# Fitting an antibody to an acidic patch on a GreA/GreB family elongation factor

Let's begin with one glutamate. It sits in a loop of the target, a GreA/GreB family elongation factor from Pseudomonadota, with more acidic residues on either side, and both chains of our starting antibody reach for it. Here is the target, which may be one domain of the full protein.

Target sequence: ASAVYFGAWFSVEDEDGSTHDYRIVGADETDAARGWISIDAPFARAALKRRVDDDFEVQTPQGLRRCVITRIEYSEPARAR

And here is the antibody Fv we start from.

Starting heavy and light chains: VH: EVQLQQSGAELVKPGASVKLSCTASGFTSTTYYIHWVKQRPEQGLEWIGRIFPRSGTTKYDPKFQGKATITADTSSNTAYLQLSSLTSEDTAVYYCARGFALNYWGQGTTLTVSS VL: DIVLTQSQKFMSTSVGDRVSVTCKASQNVKGFLAWYQQKPGQSPKALIYSASKRYSGVPDRFTGSGSGTDFTLTISNVQSEDLAEYFCQQQHDEPYTFGGGTKLEIK

Here is the predicted structure of the unmutated complex.
């Protein structure tokens, strides 16, 4: 609710002002096109326990990425059809 | 397209207070940071602070604590910078800027503090 | 506070030249350095973020490089409209701080 944990839907703003939406799921439920990322992925690990207005860094193959969390929600898992 | 429109120039006397405004348009929400920056010819650009309008959460450069107060009104997509106990050192152009990395800048507001 | 030093306050160049504006940070800012262009009478315009990433709409003749403490903005094939002051800014630690600026004159 107040922080990013397993099952969170959260949004970030990158340094260029673009926004991206994610959902933290189990490793067998990932879907890159929807932004559903494994709890074990480096990006998800960097976001864990962060709150709205927290920033974080993560090293990616394209270089260092810095984001700020702008929204966190929890709801019935959308991954269940 | 995104745009930040700032309030008009101000001429005020020492000791007074002033409230400058910055209205955003072309953005989908108020989830982005709004920053305030002071510019003087010989002292350059100084970051005053920022606000996250949805939550009202602010951060300030300690040098501006007590001088500057940043607020926002999400219903009007407007951020404000209030400056108190004005002195000649407050004479400057004040900019608002939007985004985590100050991507978009308003046109600036000239404040002149003069007897 | 992290101090950013732009050692050249003024630079003069000609259309078609290549010019480099430098920025040195007093502490490691990793890659969190931005470059801004301010034309006379105008507000700053964002050019580069993350040391080397160009904002959409910024001509590719503007190139950012560097990391840690030493950063460079290079303008290739300089154009007359590049007459401006250029500022670096670190976004690693608050309070964010700006370099003192480099004024580019075009002859």
């Amino acid at each position: 609710a107040s922080a990013v944990y397993f099952g969170a839907w959260f949004s970030v703003e990158d340094e260029d002002g673009s926004t991206h939406d994610y959902r933290i799921v189990g490793a067998d439920e990932t879907d890159a096109a929807r932004g559903w990322i494994s709890i074990d992925a480096p990006f998800a690990r960097a976001a864990l326990k962060r709150r709205v207005d927290d920033d974080f860094e993560v090293q990616t193959p394209q270089g260092l990425r810095r984001c700020v969390i702008t929204r966190i929600e929890y709801s019935e898992p959308a991954r269940a059809r | 397209e995104v745009q930040l429109q700032q309030s008009g120039a101000e001429l005020v006397k020492p000791g007074a207070s002033v409230k400058l405004s910055c209205t955003a348009s072309g953005f989908t929400s108020t989830t982005y940071y709004i920053h305030w920056v002071k510019q003087r010819p010989e002292q350059g650009l100084e970051w005053i602070g920022r606000i996250f309008p949805r939550s009202g959460t602010t951060k300030y450069d300690p040098k501006f604590q007590g001088k500057a107060t940043i607020t926002a009104d999400t219903s009007s997509n407007t951020a404000y910078l209030q400056l108190s106990s004005l002195t000649s050192e407050d004479t400057a152009v004040y900019y608002c800027a939007r985004g985590f990395a100050l991507n978009y800048w308003g046109q600036g507001t000239t404040l002149t503090v003069s007897s | 506070d992290i101090v950013l030093t732009q050692s050249q306050k003024f630079m003069s160049t000609s259309v078609g030249d290549r010019v480099s504006v430098t920025c040195k940070a007093s502490q490691n800012v990793k890659g969190f350095l931005a470059w801004y262009q301010q034309k006379p009478g105008q507000s700053p315009k964002a050019l580069i973020y993350s040391a080397s990433k160009r904002y959409s709409g910024v001509p590719d003749r503007f190139t950012g490089s560097g990391s840690g403490t030493d950063f460079t903005l290079t303008i290739s094939n300089v154009q007359s409209e590049d007459l401006a002051e250029y500022f670096c800014q670190q976004q690693h630690d608050e309070p964010y701080t700006f370099g003192g600026g480099t004024k580019l004159e075009i002859k």

Residues are numbered sequentially along each chain. Our glutamate is target Glu15. Around it lie Glu13, Asp14 and Asp16, with Asp53, Asp55 and Glu57 close by. Arg66 brings positive charge, and Val68 and Thr70 offer less polar surface. In the starting model, heavy-chain Phe100 lies across the middle of this patch, while light-chain Lys30 forms a salt bridge with Glu57.

Every structure and every binding effect described here is computed; none has been measured.

Each design changes the incumbent, meaning the best design so far. We go through them in order.

## Heavy-chain Tyr33Phe

Tyr33 is in CDR-H1. Its side chain hydrogen-bonds to the backbone of target Asp53 and rests against Val68. The replacement keeps the ring and removes the hydroxyl.

Evaluated for its effect on binding to the target, Tyr33Phe gets a predicted call of unfavorable, and the incumbent stays. The model offers no reliable placement for Phe33, so there are no new contacts to read. The likely reason is the missing hydroxyl, since phenylalanine cannot make that side-chain hydrogen bond.

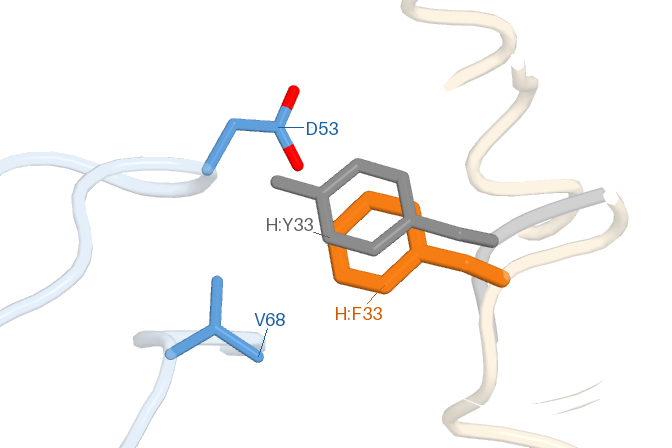
Heavy-chain Tyr33Phe beside target Asp53 and Val68, with the old side chain in gray, the new one in orange and the target residues in blue. The close-ups each come from a single predicted structure, whose polar contacts are dashed; the discussion ignores those that don't recur across predictions.

## Heavy-chain Tyr33Pro

Same position, same starting contacts with Asp53 and Val68. Now proline replaces the tyrosine, so both ring and hydroxyl go.

What Tyr33Pro does, basically, is reduce predicted binding. The incumbent is unchanged. Again the modelled interface is too uncertain to interpret. Proline is small and has no side-chain polar group, so it probably cannot replace either of tyrosine's contacts.

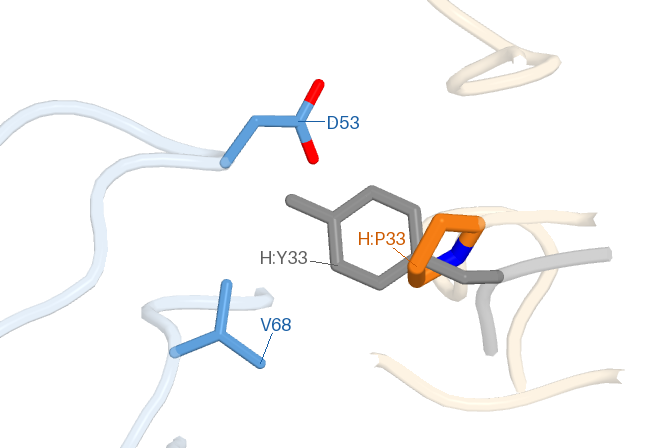
Heavy-chain Tyr33Pro, shown with target Asp53 and Val68.

## Heavy-chain Phe100Arg with light-chain Phe32Gln and Tyr55His

This design carries three replacements. Heavy-chain Phe100, in CDR-H3, covers Glu13, Glu15, Asp55, Arg66 and Val68, and its backbone hydrogen-bonds to Glu13. Light-chain Phe32, in CDR-L1, lies against Glu15, Glu57, Leu64 and Arg66. Light-chain Tyr55, in CDR-L2, touches Asp16.

It is binding to the target that is assessed for the triple variant, and it is predicted to bind less strongly than the incumbent, which we keep. No dependable contacts emerge for the new residues. Arginine's charge might seem to suit the acids, but all three positions lose an aromatic or phenol ring for something more polar, and the design cannot say which loss matters.

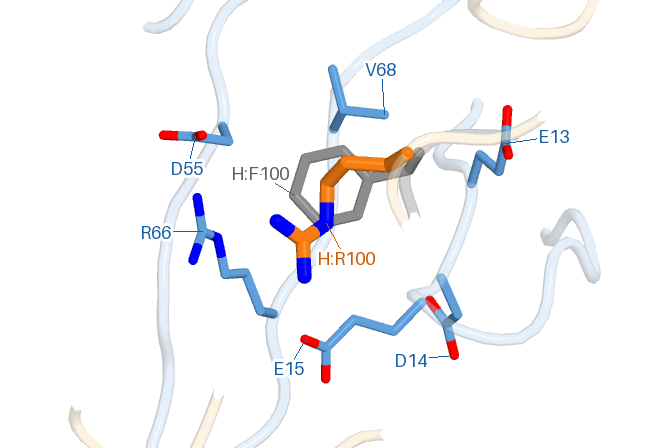
Heavy-chain Phe100Arg laid onto the earlier design's pose, with target Glu13, Asp14, Glu15, Asp55, Arg66 and Val68.

## Heavy-chain Phe100Glu

Now position 100 changes alone. The same phenylalanine, with the same broad contact across the acidic patch and Arg66, becomes glutamate.

Evaluated for binding, Phe100Glu draws a strongly unfavorable prediction, far below the incumbent, which remains in place. The model cannot settle the new side chain with confidence. Charge is the plausible culprit: a negative side chain is being placed among Glu13, Glu15 and Asp55, and nearby Arg66 apparently does not make up for it.

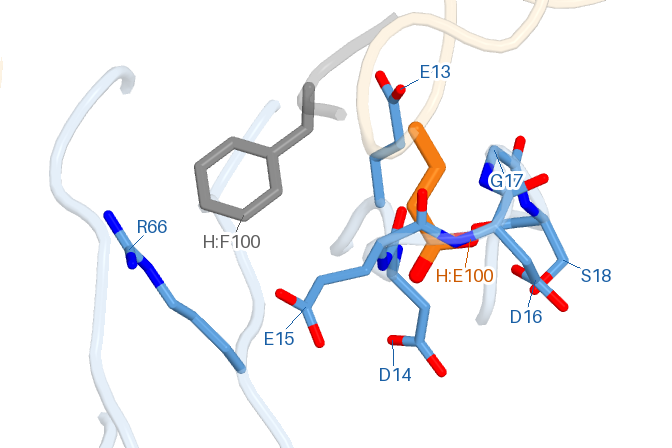
Heavy-chain Phe100Glu laid onto the earlier design's pose, near target Glu13, Asp14, Glu15, Asp16, Gly17, Ser18 and Arg66.

## Heavy-chain Gly99Phe

One step back along CDR-H3 is Gly99, which makes only marginal contact with target Glu13. The replacement puts a large aromatic ring where there was no side chain.

What Gly99Phe does, basically, is lower predicted binding, so the incumbent stands. Its new contacts cannot be read reliably. Bulk is the simplest explanation: the loop may have little room for a ring next to Phe100.

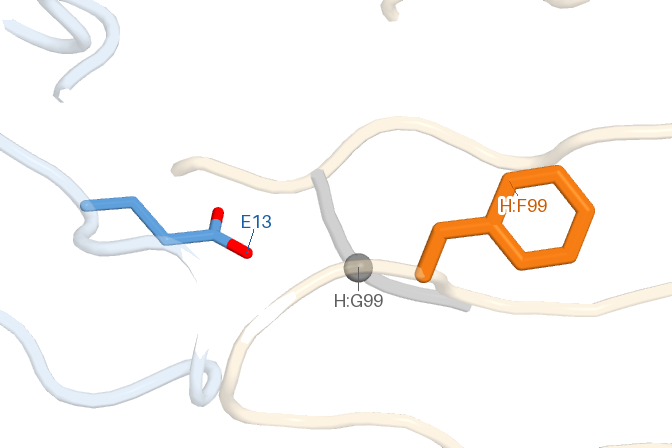
Heavy-chain Gly99Phe laid onto the earlier design's pose, beside target Glu13.

## Light-chain Phe32Trp, Tyr49Arg and Tyr55Lys

We turn to the light chain. Phe32 covers Glu15, Glu57, Leu64 and Arg66. Tyr49, a framework residue, lies against Glu15 and Asp16 and hydrogen-bonds to Asp16. Tyr55 also touches Asp16. The replacements bring a larger ring and two positive charges.

Binding is again what is assessed, and this variant is predicted to bind less strongly than the incumbent, which we retain. The model does not resolve the new contacts. Positive charge near acids sounds attractive, but here it is not enough to rescue the combination, and the result cannot be assigned to any one replacement.

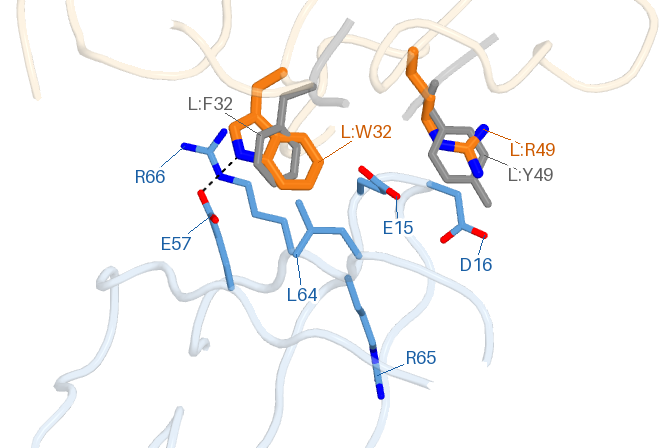
Light-chain Phe32Trp and Tyr49Arg, with target Glu15, Asp16, Glu57, Leu64, Arg65 and Arg66.

## Light-chain Tyr49Phe

Here Tyr49 changes by itself. It starts with its ring against Glu15 and Asp16 and a hydrogen bond to Asp16; the replacement removes only the hydroxyl.

Evaluated for its effect on binding, Tyr49Phe is predicted to be roughly neutral, and the incumbent is kept. Phe49 still rests on Glu15 and Asp16, without the hydrogen bond. The ring contact probably matters more here than the hydroxyl.

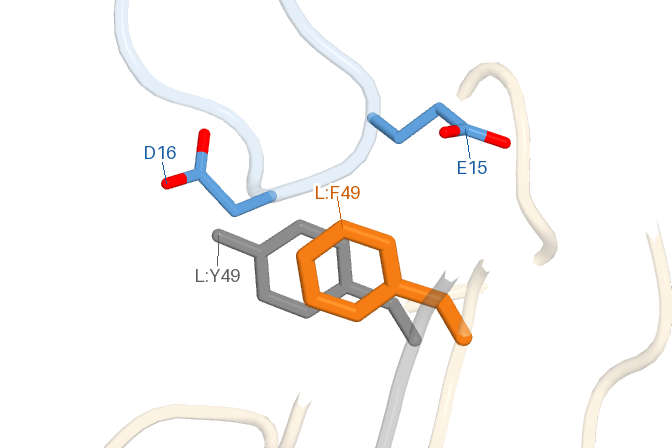
Light-chain Tyr49Phe, with target Glu15 and Asp16.

## Heavy-chain Ala101Pro

Back in CDR-H3, Ala101 sits just after Phe100 and lies against target Glu15. Proline takes its place.

What Ala101Pro does, basically, is weaken predicted binding, and the incumbent holds. The interface cannot be modelled with confidence. Proline is more rigid than alanine, so it may disturb the shape this loop needs.

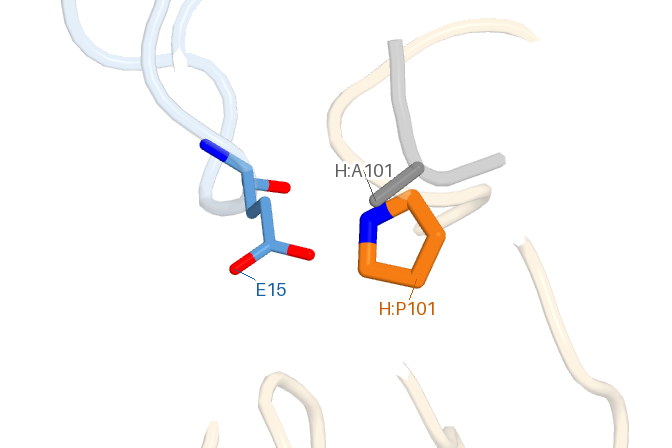
Heavy-chain Ala101Pro laid onto the earlier design's pose, beside target Glu15.

## Heavy-chain Tyr33Phe with light-chain Gln91Asn and His92Asn

Tyr33Phe returns, this time with company. Tyr33 still has its hydrogen bond to the Asp53 backbone and its contact with Val68. In CDR-L3, Gln91 hydrogen-bonds to Arg66 through its own backbone, and His92 only grazes Arg66.

Assessed for binding, the triple variant is predicted to bind about as strongly as the incumbent, so nothing is carried forward. Phe33 keeps Val68 but loses the hydrogen bond. Asn91 keeps its backbone link to Arg66 and adds a hydrogen bond to Glu15; Asn92 still barely meets Arg66. Elsewhere, Phe100 loses its backbone hydrogen bond to Glu13. The new Glu15 bond may offset some losses, but the light-chain changes were not tested separately.

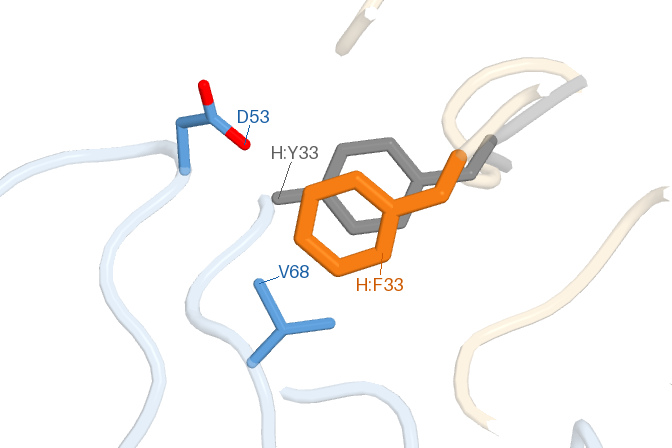
Heavy-chain Tyr33Phe in the triple variant, with target Asp53 and Val68.

## Heavy-chain Thr31Tyr

Thr31 is in CDR-H1, at the edge of the interface, with slight contact to Glu13 and Thr70. The replacement is a much larger, aromatic side chain that keeps a hydroxyl.

Evaluated for binding, Thr31Tyr earns a strongly favorable prediction, far ahead of the incumbent. It becomes the new incumbent. Tyr31 hydrogen-bonds to Arg71 and lies against Arg71 and Arg81. Nearby, Tyr33 now hydrogen-bonds to Asp53, while Ser55 loses its bond there. The gain probably comes from size and aromaticity, which let position 31 reach surface that threonine did not.

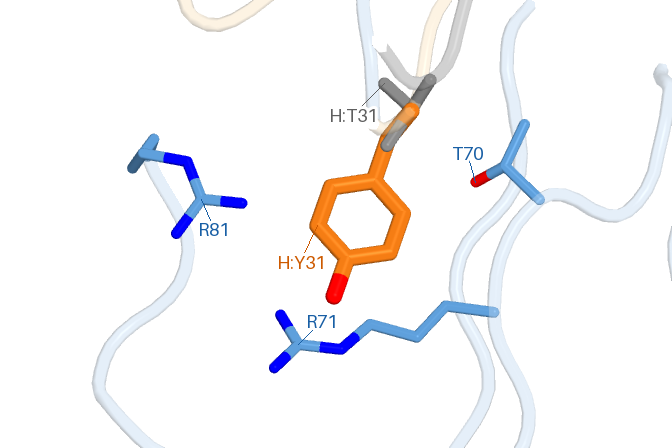
Heavy-chain Thr31Tyr, with target Thr70, Arg71 and Arg81.

## Heavy-chain Tyr32Met

With Tyr31 in place, we move to its neighbor. Tyr32 lies against Glu13 and Thr19, and methionine replaces it.

What Tyr32Met does, basically, is reduce predicted binding, so the Thr31Tyr design stays. Met32 touches Glu13 and Val68 but not Thr19. Heavy-chain Arg98 gains a salt bridge with Glu13, while Phe100 gives up its contacts with Glu13 and Asp14. Gains and losses are mixed, and the contacts do not settle the cause.

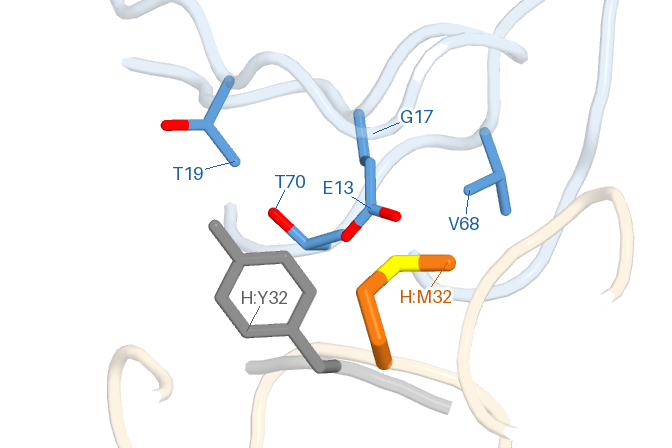
Heavy-chain Tyr32Met, with target Glu13, Gly17, Thr19, Val68 and Thr70.

## Heavy-chain Phe52Leu

Phe52, in CDR-H2, covers Val52, Asp53 and Thr70. Leucine is also hydrophobic, but smaller and not aromatic.

Assessed for binding, the variant is predicted to bind more strongly than the incumbent, and Phe52Leu is carried forward with Thr31Tyr. Leu52 itself touches only Thr70. Around it, Ser29 meets Thr19, Tyr31 reaches Ser11, and the backbone of Tyr33 hydrogen-bonds to Glu13; Tyr32 loses its contacts. The smaller side chain may give its neighbors room to settle.

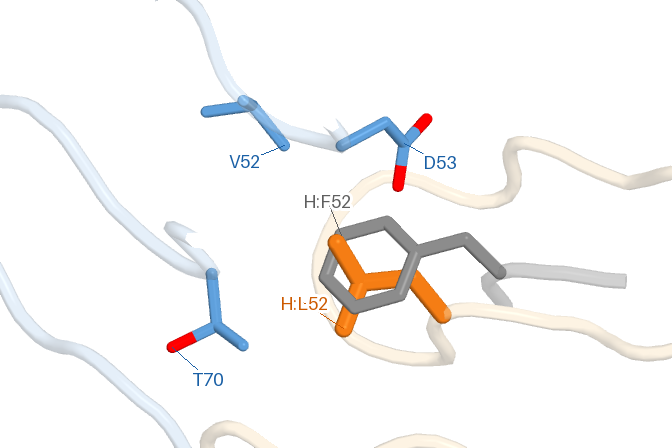
Heavy-chain Phe52Leu, with target Val52, Asp53 and Thr70.

## Heavy-chain Phe100Tyr

Phe100 now covers Glu13, Asp14, Glu15, Arg66 and Val68, with its backbone bonded to Glu13. Tyrosine keeps the ring and adds a hydroxyl.

Evaluated alone, Phe100Tyr receives an unfavorable prediction; the incumbent remains. Yet Tyr100 retains the backbone bond and adds hydrogen bonds to Asp55 and Arg66. The trouble may lie next door: Tyr33 loses its backbone bond to Glu13 and its contact with Thr70.

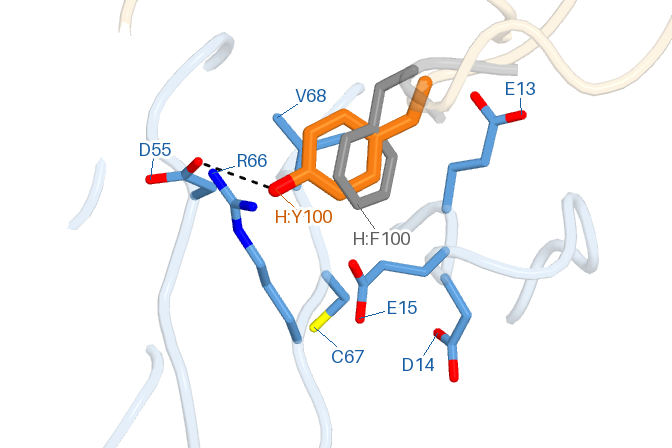
Heavy-chain Phe100Tyr, with target Glu13, Asp14, Glu15, Asp55, Arg66, Cys67 and Val68.

## Heavy-chain Leu52Gly

Leu52 rests on Thr70. Glycine takes the side chain away.

What Leu52Gly does, basically, is cut predicted binding sharply, so leucine stays. Gly52 only brushes Asp53. Tyr33 and Ser55 gain hydrogen bonds at Asp53, but these apparently do not compensate. Losing the hydrophobic side chain is the likely reason.

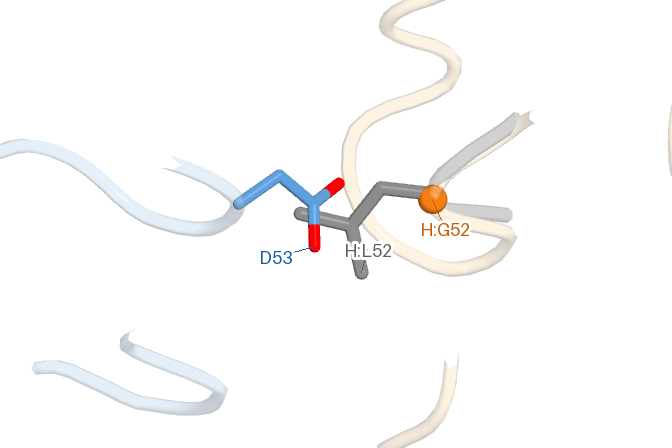
Heavy-chain Leu52Gly, with the old binder laid onto the new pose and target Asp53 drawn.

## Heavy-chain Thr57Ser and Phe100Tyr with light-chain Gln91Tyr

Phe100Tyr comes back with two partners. Thr57, in CDR-H2, hydrogen-bonds to Asp53. Phe100 covers the acidic patch as before, and light-chain Gln91 makes its backbone bond to Arg66.

Assessed for binding, this variant is predicted to bind more strongly than the incumbent, and all three replacements are carried forward. Ser57 keeps the Asp53 bond. Tyr100 gains hydrogen bonds to Asp55 and Arg66. Tyr91 keeps its backbone bond and adds both a hydrogen bond and ring contact at Glu15. This time Tyr33 keeps its backbone bond to Glu13, which may help explain the contrast with Phe100Tyr alone. The partners' separate shares are unknown.

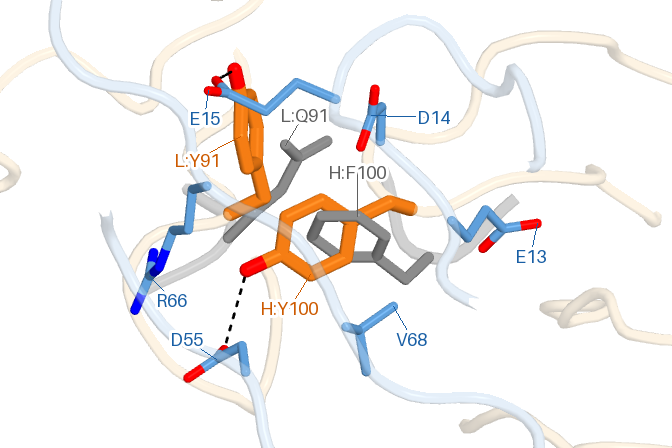
Heavy-chain Phe100Tyr and light-chain Gln91Tyr, with target Glu13, Asp14, Glu15, Asp55, Arg66 and Val68.

## The best design

That last variant is the overall best, predicted to bind far more strongly than the starting antibody. It carries heavy-chain Thr31Tyr, Phe52Leu, Thr57Ser and Phe100Tyr, plus light-chain Gln91Tyr.

Final heavy and light chains: VH: EVQLQQSGAELVKPGASVKLSCTASGFTSTYYYIHWVKQRPEQGLEWIGRILPRSGSTKYDPKFQGKATITADTSSNTAYLQLSSLTSEDTAVYYCARGYALNYWGQGTTLTVSS VL: DIVLTQSQKFMSTSVGDRVSVTCKASQNVKGFLAWYQQKPGQSPKALIYSASKRYSGVPDRFTGSGSGTDFTLTISNVQSEDLAEYFCQQYHDEPYTFGGGTKLEIK

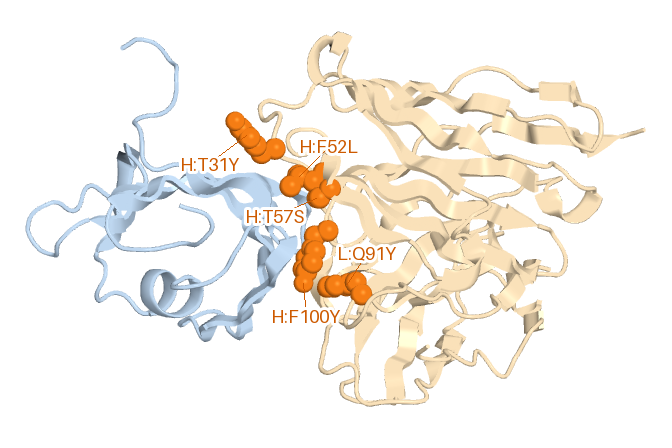
The whole final complex, with the target in pale blue, the binder in pale orange and the side chains that differ from the start as orange spheres.

## What this target wants from a binder

The predictions favor aromatic side chains that can also form hydrogen bonds. At heavy-chain 31, tyrosine is clearly preferred to threonine; in the final model it rests on Thr70 and Arg71. At heavy-chain 33, keep tyrosine: phenylalanine alone and proline both lose ground, though phenylalanine is tolerated alongside the light-chain asparagines.

Heavy-chain 100 needs a ring over the acidic patch. Glutamate is strongly disfavored, and arginine fails in a combination. Tyrosine depends on context, losing alone but succeeding with Ser57 and Tyr91. Heavy-chain 52 favors a medium-sized hydrophobic residue: leucine over phenylalanine, and emphatically over glycine.

On the light chain, an aromatic residue at 49 suffices, with or without its hydroxyl. Tyrosine at 91 is promising against Glu15, but untested alone. Lys30 keeps its salt bridge with Glu57 in the final model, although no design tests it.

Avoid adding negative charge at the center, and don't assume that positive charge will automatically help. Be wary of bulk at heavy-chain 99, proline at 101 and methionine at 32. Those are computed preferences, and experiment has yet to test them.